Side-chain preferences of a minibinder against an Lrp/AsnC family regulator

The target is an Lrp/AsnC family transcriptional regulator from Micrococcales, and the sequence used here may represent one domain of the protein. The binding site combines strands and adjoining loops, which offer leucine side chains and backbone groups, with helices that carry several charged residues.

Target sequence: MALDGIDRAIIGELSRDGRASYQQLSQAVGLAPNTVADRMRRLRESGVITGSTVVIDERALGMELGVLSDIKLHDGVSRVEFAESLTKVPQVIGALRLTGEYDYQLHIVCSGASELESVIEVLKSEYDVASVNSRLILREVPVDKAKLLEVVP

Starting design, an 87-residue minibinder: LPPKLFSKSADGFTAGIKEAAADDPDFPDPEEREYVLRILAKAVEVIKKSPKKEKEFVRRGKEASKDMSPLKAGVTVALAVISEGPN

Here is the predicted structure of the unmutated complex.
């Protein structure tokens, strides 16, 4: 599916306001609401838009400590089963399957260092994690994924 | 370098890191510096509960300070010691 200027304008407006109604999108892009609705259906059906969600400020929830933790699993541990088990660890708010020395990188948020120690113990004792190497996140730098449209023909 | 950076205790070593922090080249932004200092202090309180972890933190923190600034070394080693879990 090729994206045209209308599709790009819709995605751009949704990147600024994910709750924009079809009427708001219609006004923002200068098209009839039924044209916007048809374009939205195509963007969803093609998988260009995969969904929407809330964006949460973890520190507002008292989660002052954020780390990126490189994880190495014991040999023989199912990578698929490990990935599924991460849904049971509420402090894990992101996970990436990697090449190289480590198997996964986890984004872990905690109220403090004591909770981090506890989460790591759970990973090692209940989920067969062999080693963990954690780095402090100083801040998250906001980057708008819609900027990818600048390089998509 | 502050003399407390040569302390054998975690509290003394951390105090040395705090004294050096204002001039730390890796943390020129005061807000980032204060955040990292706060995280380090909390991590040290967890580490101090284990004499083994405390010795490792001080030993490895001093070694890391050869290759990075004291505050960067301190927080890096503190999180490493916490991530290695109980022994």
């Amino acid at each position: 599916m090729a994206l045209d200027g209308i599709d790009r304008a819709i995605i751009g407006e949704l990147s600024r306001d994910g709750r924009a109604s079809y009427q708001q999108l219609s006004q923002a892009v200068g098209l009839a609401p039924n044209t916007v609705a048809d374009r939205m259906r195509r963007l969803r059906e093609s998988g260009v838009i995969t969904g929407s969600t809330v964006v949460i400020d973890e520190r507002a929830l008292g989660m002052e400590l954020g780390v990126l933790s490189d994880i190495k699993l014991h040999d023989g541990v199912s990578r698929v089963e490990f990935a599924e088990s991460l849904t049971k660890v509420p402090q894990v708010i992101g996970a990436l399957r990697l090449t190289g020395e480590y198997d996964y990188q986890l984004h872990i948020v905690c109220s403090g260092a004591s909770e981090l120690e506890s989460v790591i113990e759970v990973l090692k004792s209940e989920y067969d994690v062999a080693s963990v190497n954690s780095r402090l996140i100083l801040r998250e730098v906001p980057v708008d994924k819609a900027k990818l449209l600048e390089v998509v023909p | 370098l502050p003399p407390k950076l040569f302390s054998k205790s975690a509290d003394g070593f951390t105090a040395g890191i705090k004294e050096a922090a204002a001039d730390d080249p890796d943390f020129p932004d005061p807000e980032e510096r204060e955040y990292v200092l706060r995280i380090l202090a909390k991590a040290v309180e967890v580490i101090k509960k284990s004499p083994k972890k405390e010795k490792e933190f001080v030993r490895r923190g001093k070694e890391a300070s050869k290759d990075m600034s004291p505050l960067k070394a301190g927080v890096t080693v503190a999180l490493a010691v916490i991530s290695e879990g109980p022994n």

All structures and binding outcomes described here come from computation, and none has been measured experimentally.

The starting binder meets the target mainly through helices 2 and 4. From helix 2, Y35 and I39 lie against target L136 and its neighbors, V46 rests on target A113 and S114, and salt bridges join E32 to target R139 and both R38 and K42 to target E64. Helix 4 contributes L79, I82, S83 and E84. Elsewhere, binder K53 in helix 3 pairs with target E117, and the loop residue F27 touches target L138. Each variant is made from and compared with the template, meaning the best design so far.

The first variant is A43->L, in binder helix 2, where the alanine only grazes target A113. The predicted effect is positive. The leucine packs against A113, while binder V75 gains a contact with target L136 and binder I82 loses one with target L116. The larger nonpolar side chain probably fills space that a methyl group leaves open. This variant becomes the template.

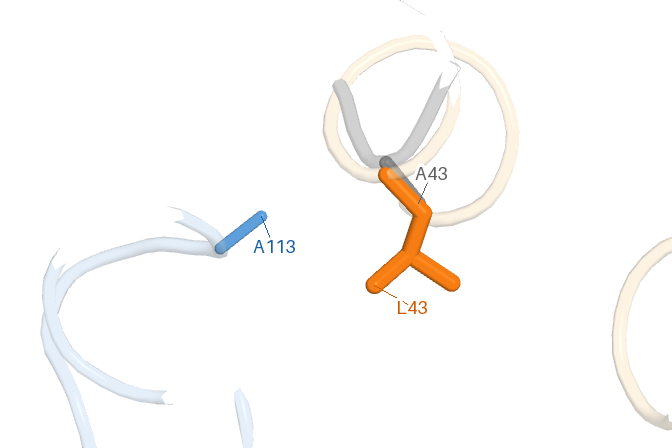
Binder mutation A43->L beside target A113, with the old side chain in gray, the new one in orange and the target residue in blue. Dashes in these pictures mark polar contacts in a single prediction; only those that persist from model to model count as bonds in the text.

Y35->H changes a helix 2 tyrosine that lies against target R59 and L136 and forms a hydrogen bond with the backbone of target E64. Here the predicted effect is negative, so the template keeps Y35. Histidine makes only glancing contact with target E64 and L138, and the salt bridge from binder R38 to E64 disappears. The smaller ring seems unable to provide the packing and reach the backbone as tyrosine does.

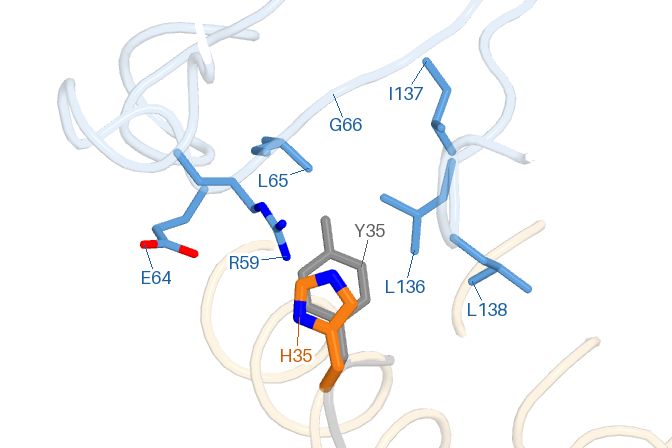
Binder mutation Y35->H, with target residues including R59, E64, L136 and L138.

In helix 4, L79->Y replaces a leucine that, in the template, sits on the target strand residues S134, R135 and L136. The mutation has a strongly negative predicted effect and is discarded. The binder can no longer be placed reliably on the target, so no new contacts can be described. One plausible reading is that the space over this strand accommodates leucine but not a longer, rigid ring with a polar tip.

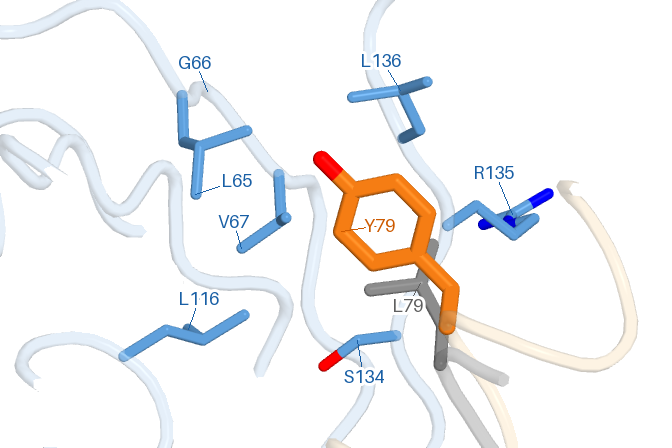
Binder mutation L79->Y, with target S134, R135, L136 and nearby residues.

E84->D shortens an acidic side chain in helix 4, at a residue whose backbone forms a hydrogen bond with target K124. The predicted effect is neutral, and E84 stays. Aspartate retains the same bond, as might be expected of an interaction made through the main chain. Binder V36 also picks up a contact with target L136, without evident benefit.

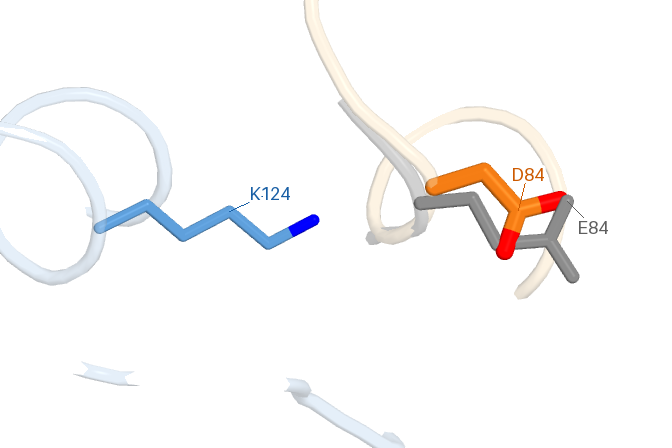
Binder mutation E84->D next to target K124.

Y35->L puts an aliphatic side chain in place of the tyrosine that contacts target R59, L136 and the E64 backbone. Its predicted effect is strongly negative, and the template is unchanged. The modelled complex is too uncertain for its contacts to be read. Leucine is hydrophobic but has neither a flat ring nor a hydroxyl, which suggests that nonpolar character alone is insufficient here.

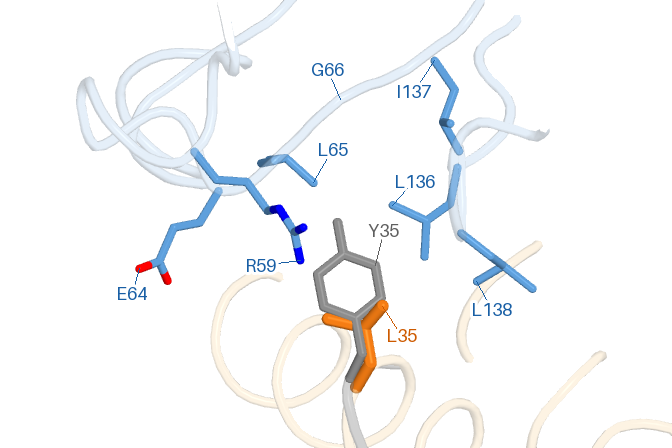
Binder mutation Y35->L, shown with target R59, E64, L136 and their neighbors.

Y35->I exchanges the same tyrosine, with its packing on target R59 and L136 and its bond to the E64 backbone, for a beta-branched residue. The predicted effect is negative, and the mutation is not kept. Again no dependable binding arrangement emerges. Isoleucine presumably lacks the same reach and hydrogen bonding as leucine, although there are no contacts to explain why its penalty is smaller.

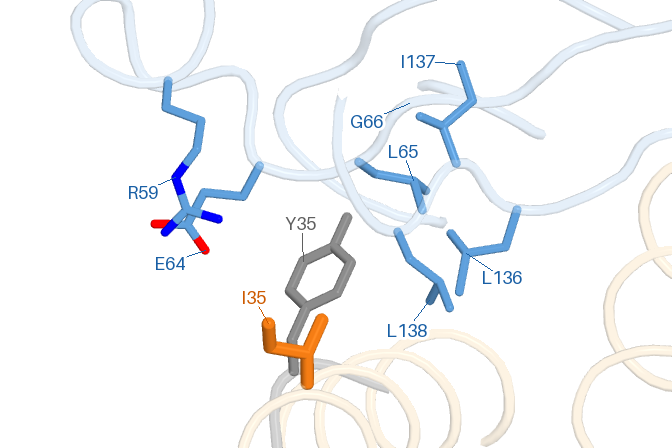
Binder mutation Y35->I among target residues that include R59, E64 and L136.

With Y35->Q, a flexible amide replaces the ring that spans target R59, L136 and the E64 backbone. This variant shows a negative predicted effect and is set aside. Glutamine turns to target L138, packing against it and bonding to its backbone. Meanwhile binder F27 loses its contact with L138, binder R38 its salt bridge with target E64, and binder I39 its contact with target L65. A hydrogen bond to a different partner apparently cannot replace the arrangement that tyrosine supports.

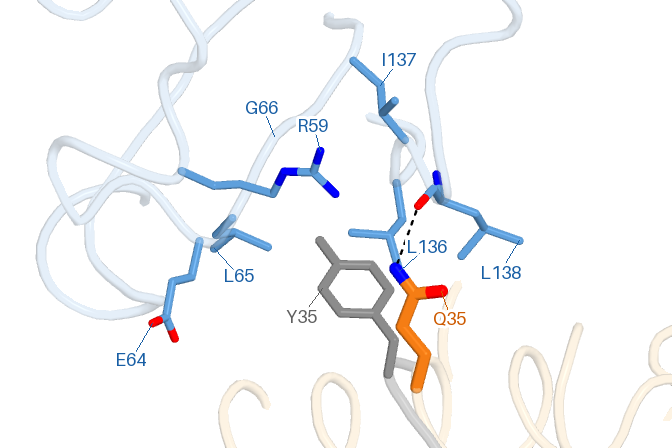
Binder mutation Y35->Q, with target residues including E64, L65, L136 and L138.

F27->D introduces a negative charge in a binder loop, where the phenylalanine leans on target L138. The predicted effect is negligible, and the template retains F27. Aspartate makes no persistent contact with the target. Since the ring can be removed at no clear cost, its contact with L138 is probably peripheral.

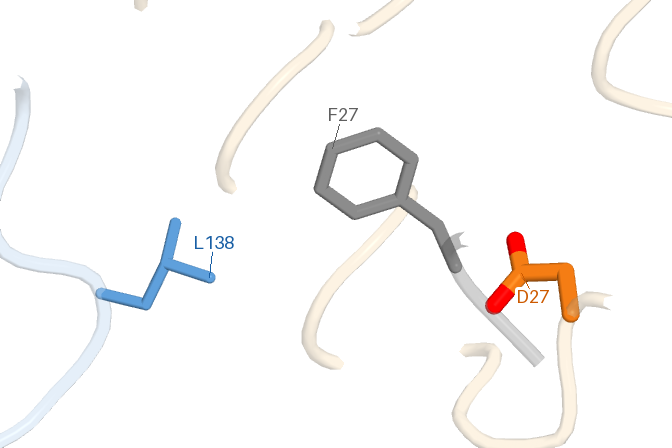
Binder mutation F27->D near target L138.

K42->Q removes a positive charge from helix 2, where the lysine forms a salt bridge with target E64. The predicted effect is strongly positive. Glutamine forms a hydrogen bond with the backbone of target A113; binder V46 also gains contact with target E117, while binder V75 loses contact with target L136. A113 lies at the start of a target helix, where backbone NH groups often lack partners. Glutamine can accept a hydrogen bond from such a group and lysine cannot, which may account for the gain. The template now carries A43->L + K42->Q.

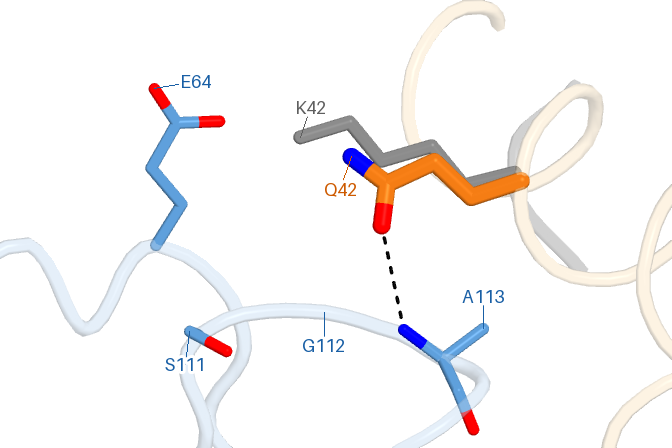
Binder mutation K42->Q, with target E64, S111, G112 and A113.

Y35->Q is then made in this template, where the tyrosine touches target R59, L136 and L138 and still bonds to the E64 backbone. In this background too the predicted effect is negative, and Y35 is retained. Glutamine again bonds to the backbone of L138, and binder R38 again loses its salt bridge with E64. The preference for tyrosine thus appears to hold with either lysine or glutamine at binder position 42.

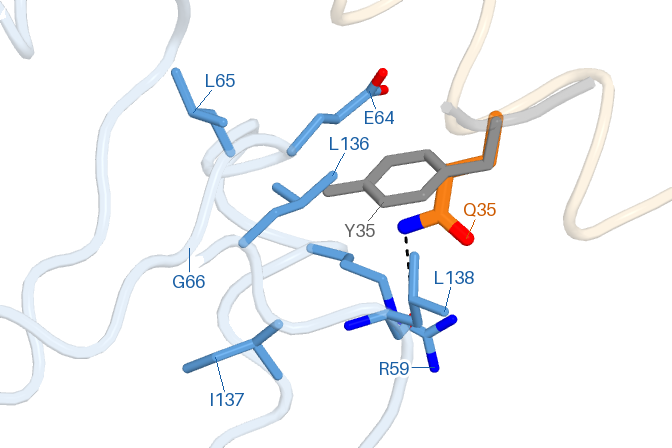
Binder mutation Y35->Q, shown with target R59, E64, L138 and surrounding residues.

E19->Q neutralizes a glutamate in binder helix 1 that has no lasting contact with the target. The predicted effect is essentially nil, and the mutation is not carried forward. Glutamine likewise stays clear of the target, so the charge at this position seems to matter little to the interface.

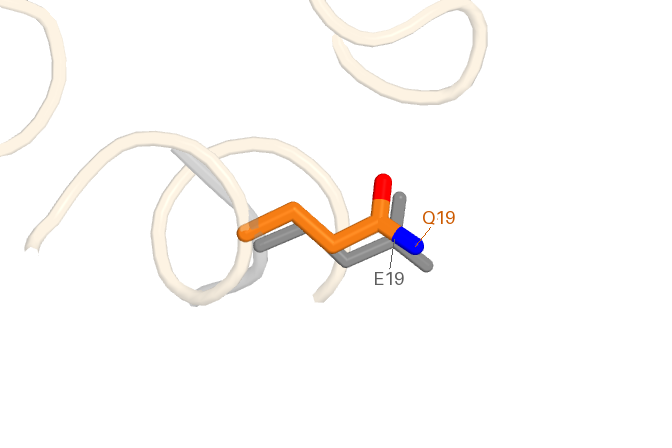
Binder mutation E19->Q, with no target residue close enough to be drawn.

I82->V trims one carbon from a helix 4 residue that rests against target E117. With a neutral predicted effect, this variant leaves the template as it is. Valine maintains the contact with E117, suggesting that the smaller branched side chain is enough to cover this part of the target helix.

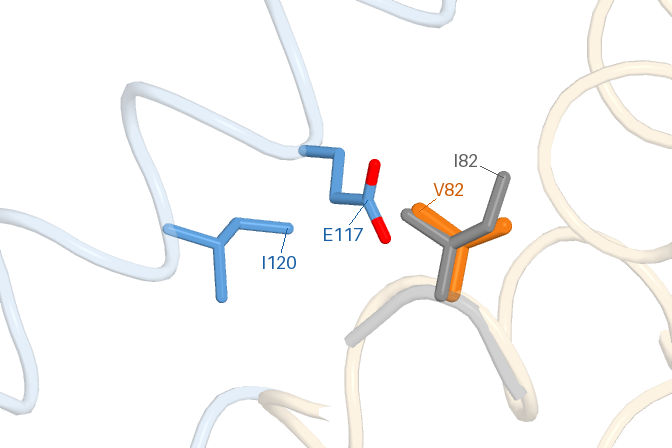
Binder mutation I82->V beside target E117 and I120.

S83->D alters the adjacent residue in helix 4. The serine touches target V132, forms a hydrogen bond with target S134 and bonds through its own backbone to target K124. The predicted effect of the mutation is positive. Aspartate preserves these interactions, adds packing against target N133 and S134, and forms a further hydrogen bond with the S134 backbone. Its branched carboxylate probably allows it to engage both the side chain and the main chain of the strand. D83 joins L43 and Q42 in the template.

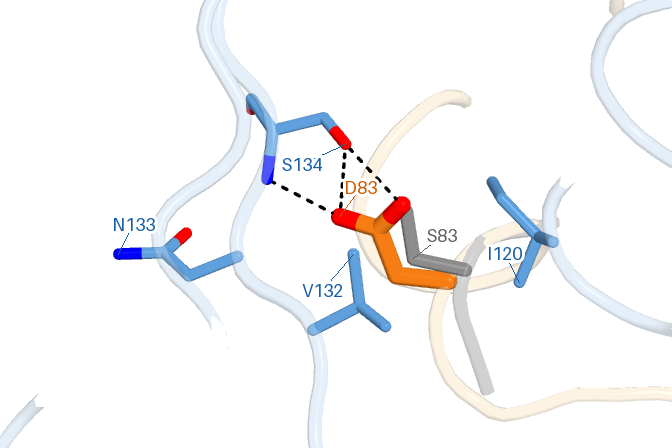
Binder mutation S83->D, with target I120, V132, N133 and S134.

V46->K places a long, charged side chain in helix 2, where valine lies against target A113, S114 and E117. A negative effect is predicted, and the template keeps V46. Lysine still contacts A113 and S114 and forms a salt bridge with E117, and binder V75 regains contact with target L136. These contacts alone do not explain the decline. Possibly the cost of partly burying a charge outweighs an added ion pair with a glutamate that binder K53 already engages.

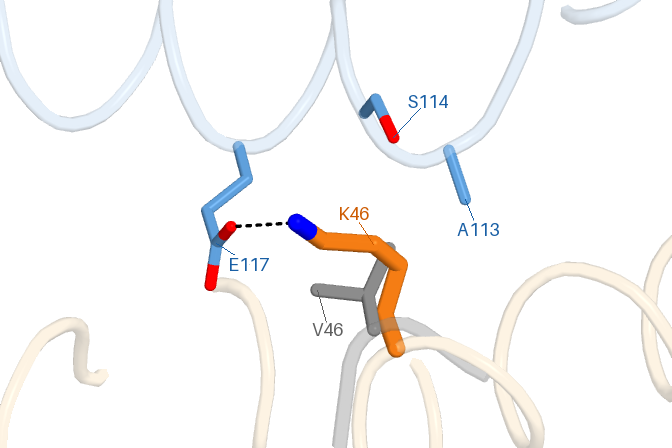
Binder mutation V46->K facing target A113, S114 and E117.

V36->W enlarges a helix 2 residue that only brushes target L136 and L138. For this variant the predicted effect is strongly negative, and it is dropped. Tryptophan does pack against L138, so the contacts give no obvious cause. The bulky indole may be hard to accommodate without disturbing the binder's own packing or its fit to the target.

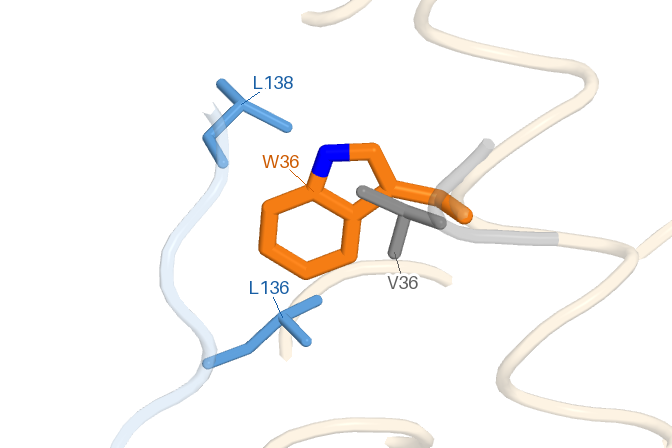
Binder mutation V36->W near target L136 and L138.

F27->Y adds a hydroxyl to the loop phenylalanine, which in the current template makes only marginal contact with target L138. The predicted effect is neutral, so F27 remains. Tyrosine sits more fully against L138 without a clear advantage. Together with the aspartate variant, this suggests that the interface depends little on this loop position.

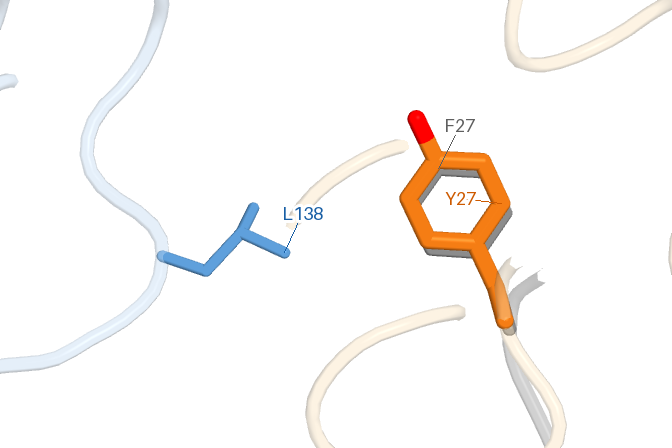
Binder mutation F27->Y alongside target L138.

Q42->E converts the helix 2 amide that bonds to the backbone of target A113 into a carboxylate of similar size. No appreciable effect is predicted, and Q42 is kept. Glutamate also forms a hydrogen bond with the A113 backbone. Both side chains can act as acceptors, which supports the inference that this bond, more than the absence of charge, explains the predicted advantage over lysine.

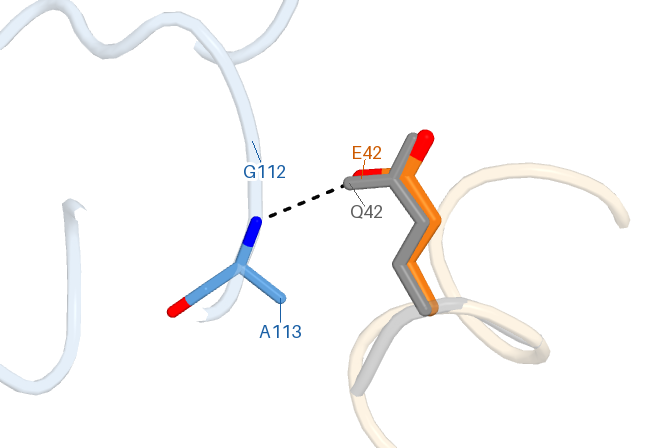
Binder mutation Q42->E next to target G112 and A113.

The best design overall carries A43->L + K42->Q + S83->D. Relative to the starting design, the combined predicted effect is strongly positive, and the interface is modelled with confidence.

Final design: LPPKLFSKSADGFTAGIKEAAADDPDFPDPEEREYVLRILAQLVEVIKKSPKKEKEFVRRGKEASKDMSPLKAGVTVALAVIDEGPN

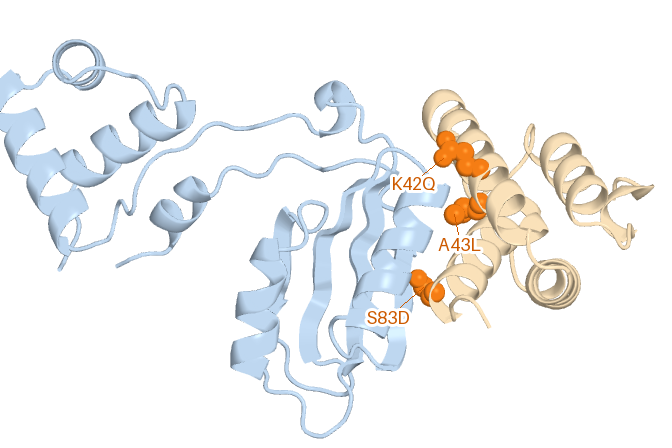
The whole final complex, with the target in pale blue, the binder in pale orange and the side chains that differ from the start as orange spheres.

Against this target, the predictions favor a binder that combines closely fitted nonpolar side chains with hydrogen bonds to the target backbone. In helix 2, they favor tyrosine at position 35, packed against target R59, L136 and L138 and bonded to the E64 backbone. They also favor an acceptor, glutamine or glutamate, at 42 for the backbone of target A113, with leucine at 43 and valine at 46 covering the start of the same target helix. In helix 4, the preferred residues are leucine at 79, over target R135 and L136, and aspartate at 83, bonded to target S134. Binder I39 adds nonpolar packing, and binder E32, R38 and K53 pair with target R139, E64 and E117 respectively, although no variant tests these residues directly.

Binder positions 19, 27, 82 and 84 tolerate the substitutions examined, with little predicted change. The predictions disfavor histidine, glutamine, isoleucine and especially leucine at 35, lysine at 42 or 46, and the bulky aromatics tryptophan at 36 and tyrosine at 79. At both 42 and 46, they prefer a side chain suited to the local backbone or surface over a lysine that offers a salt bridge.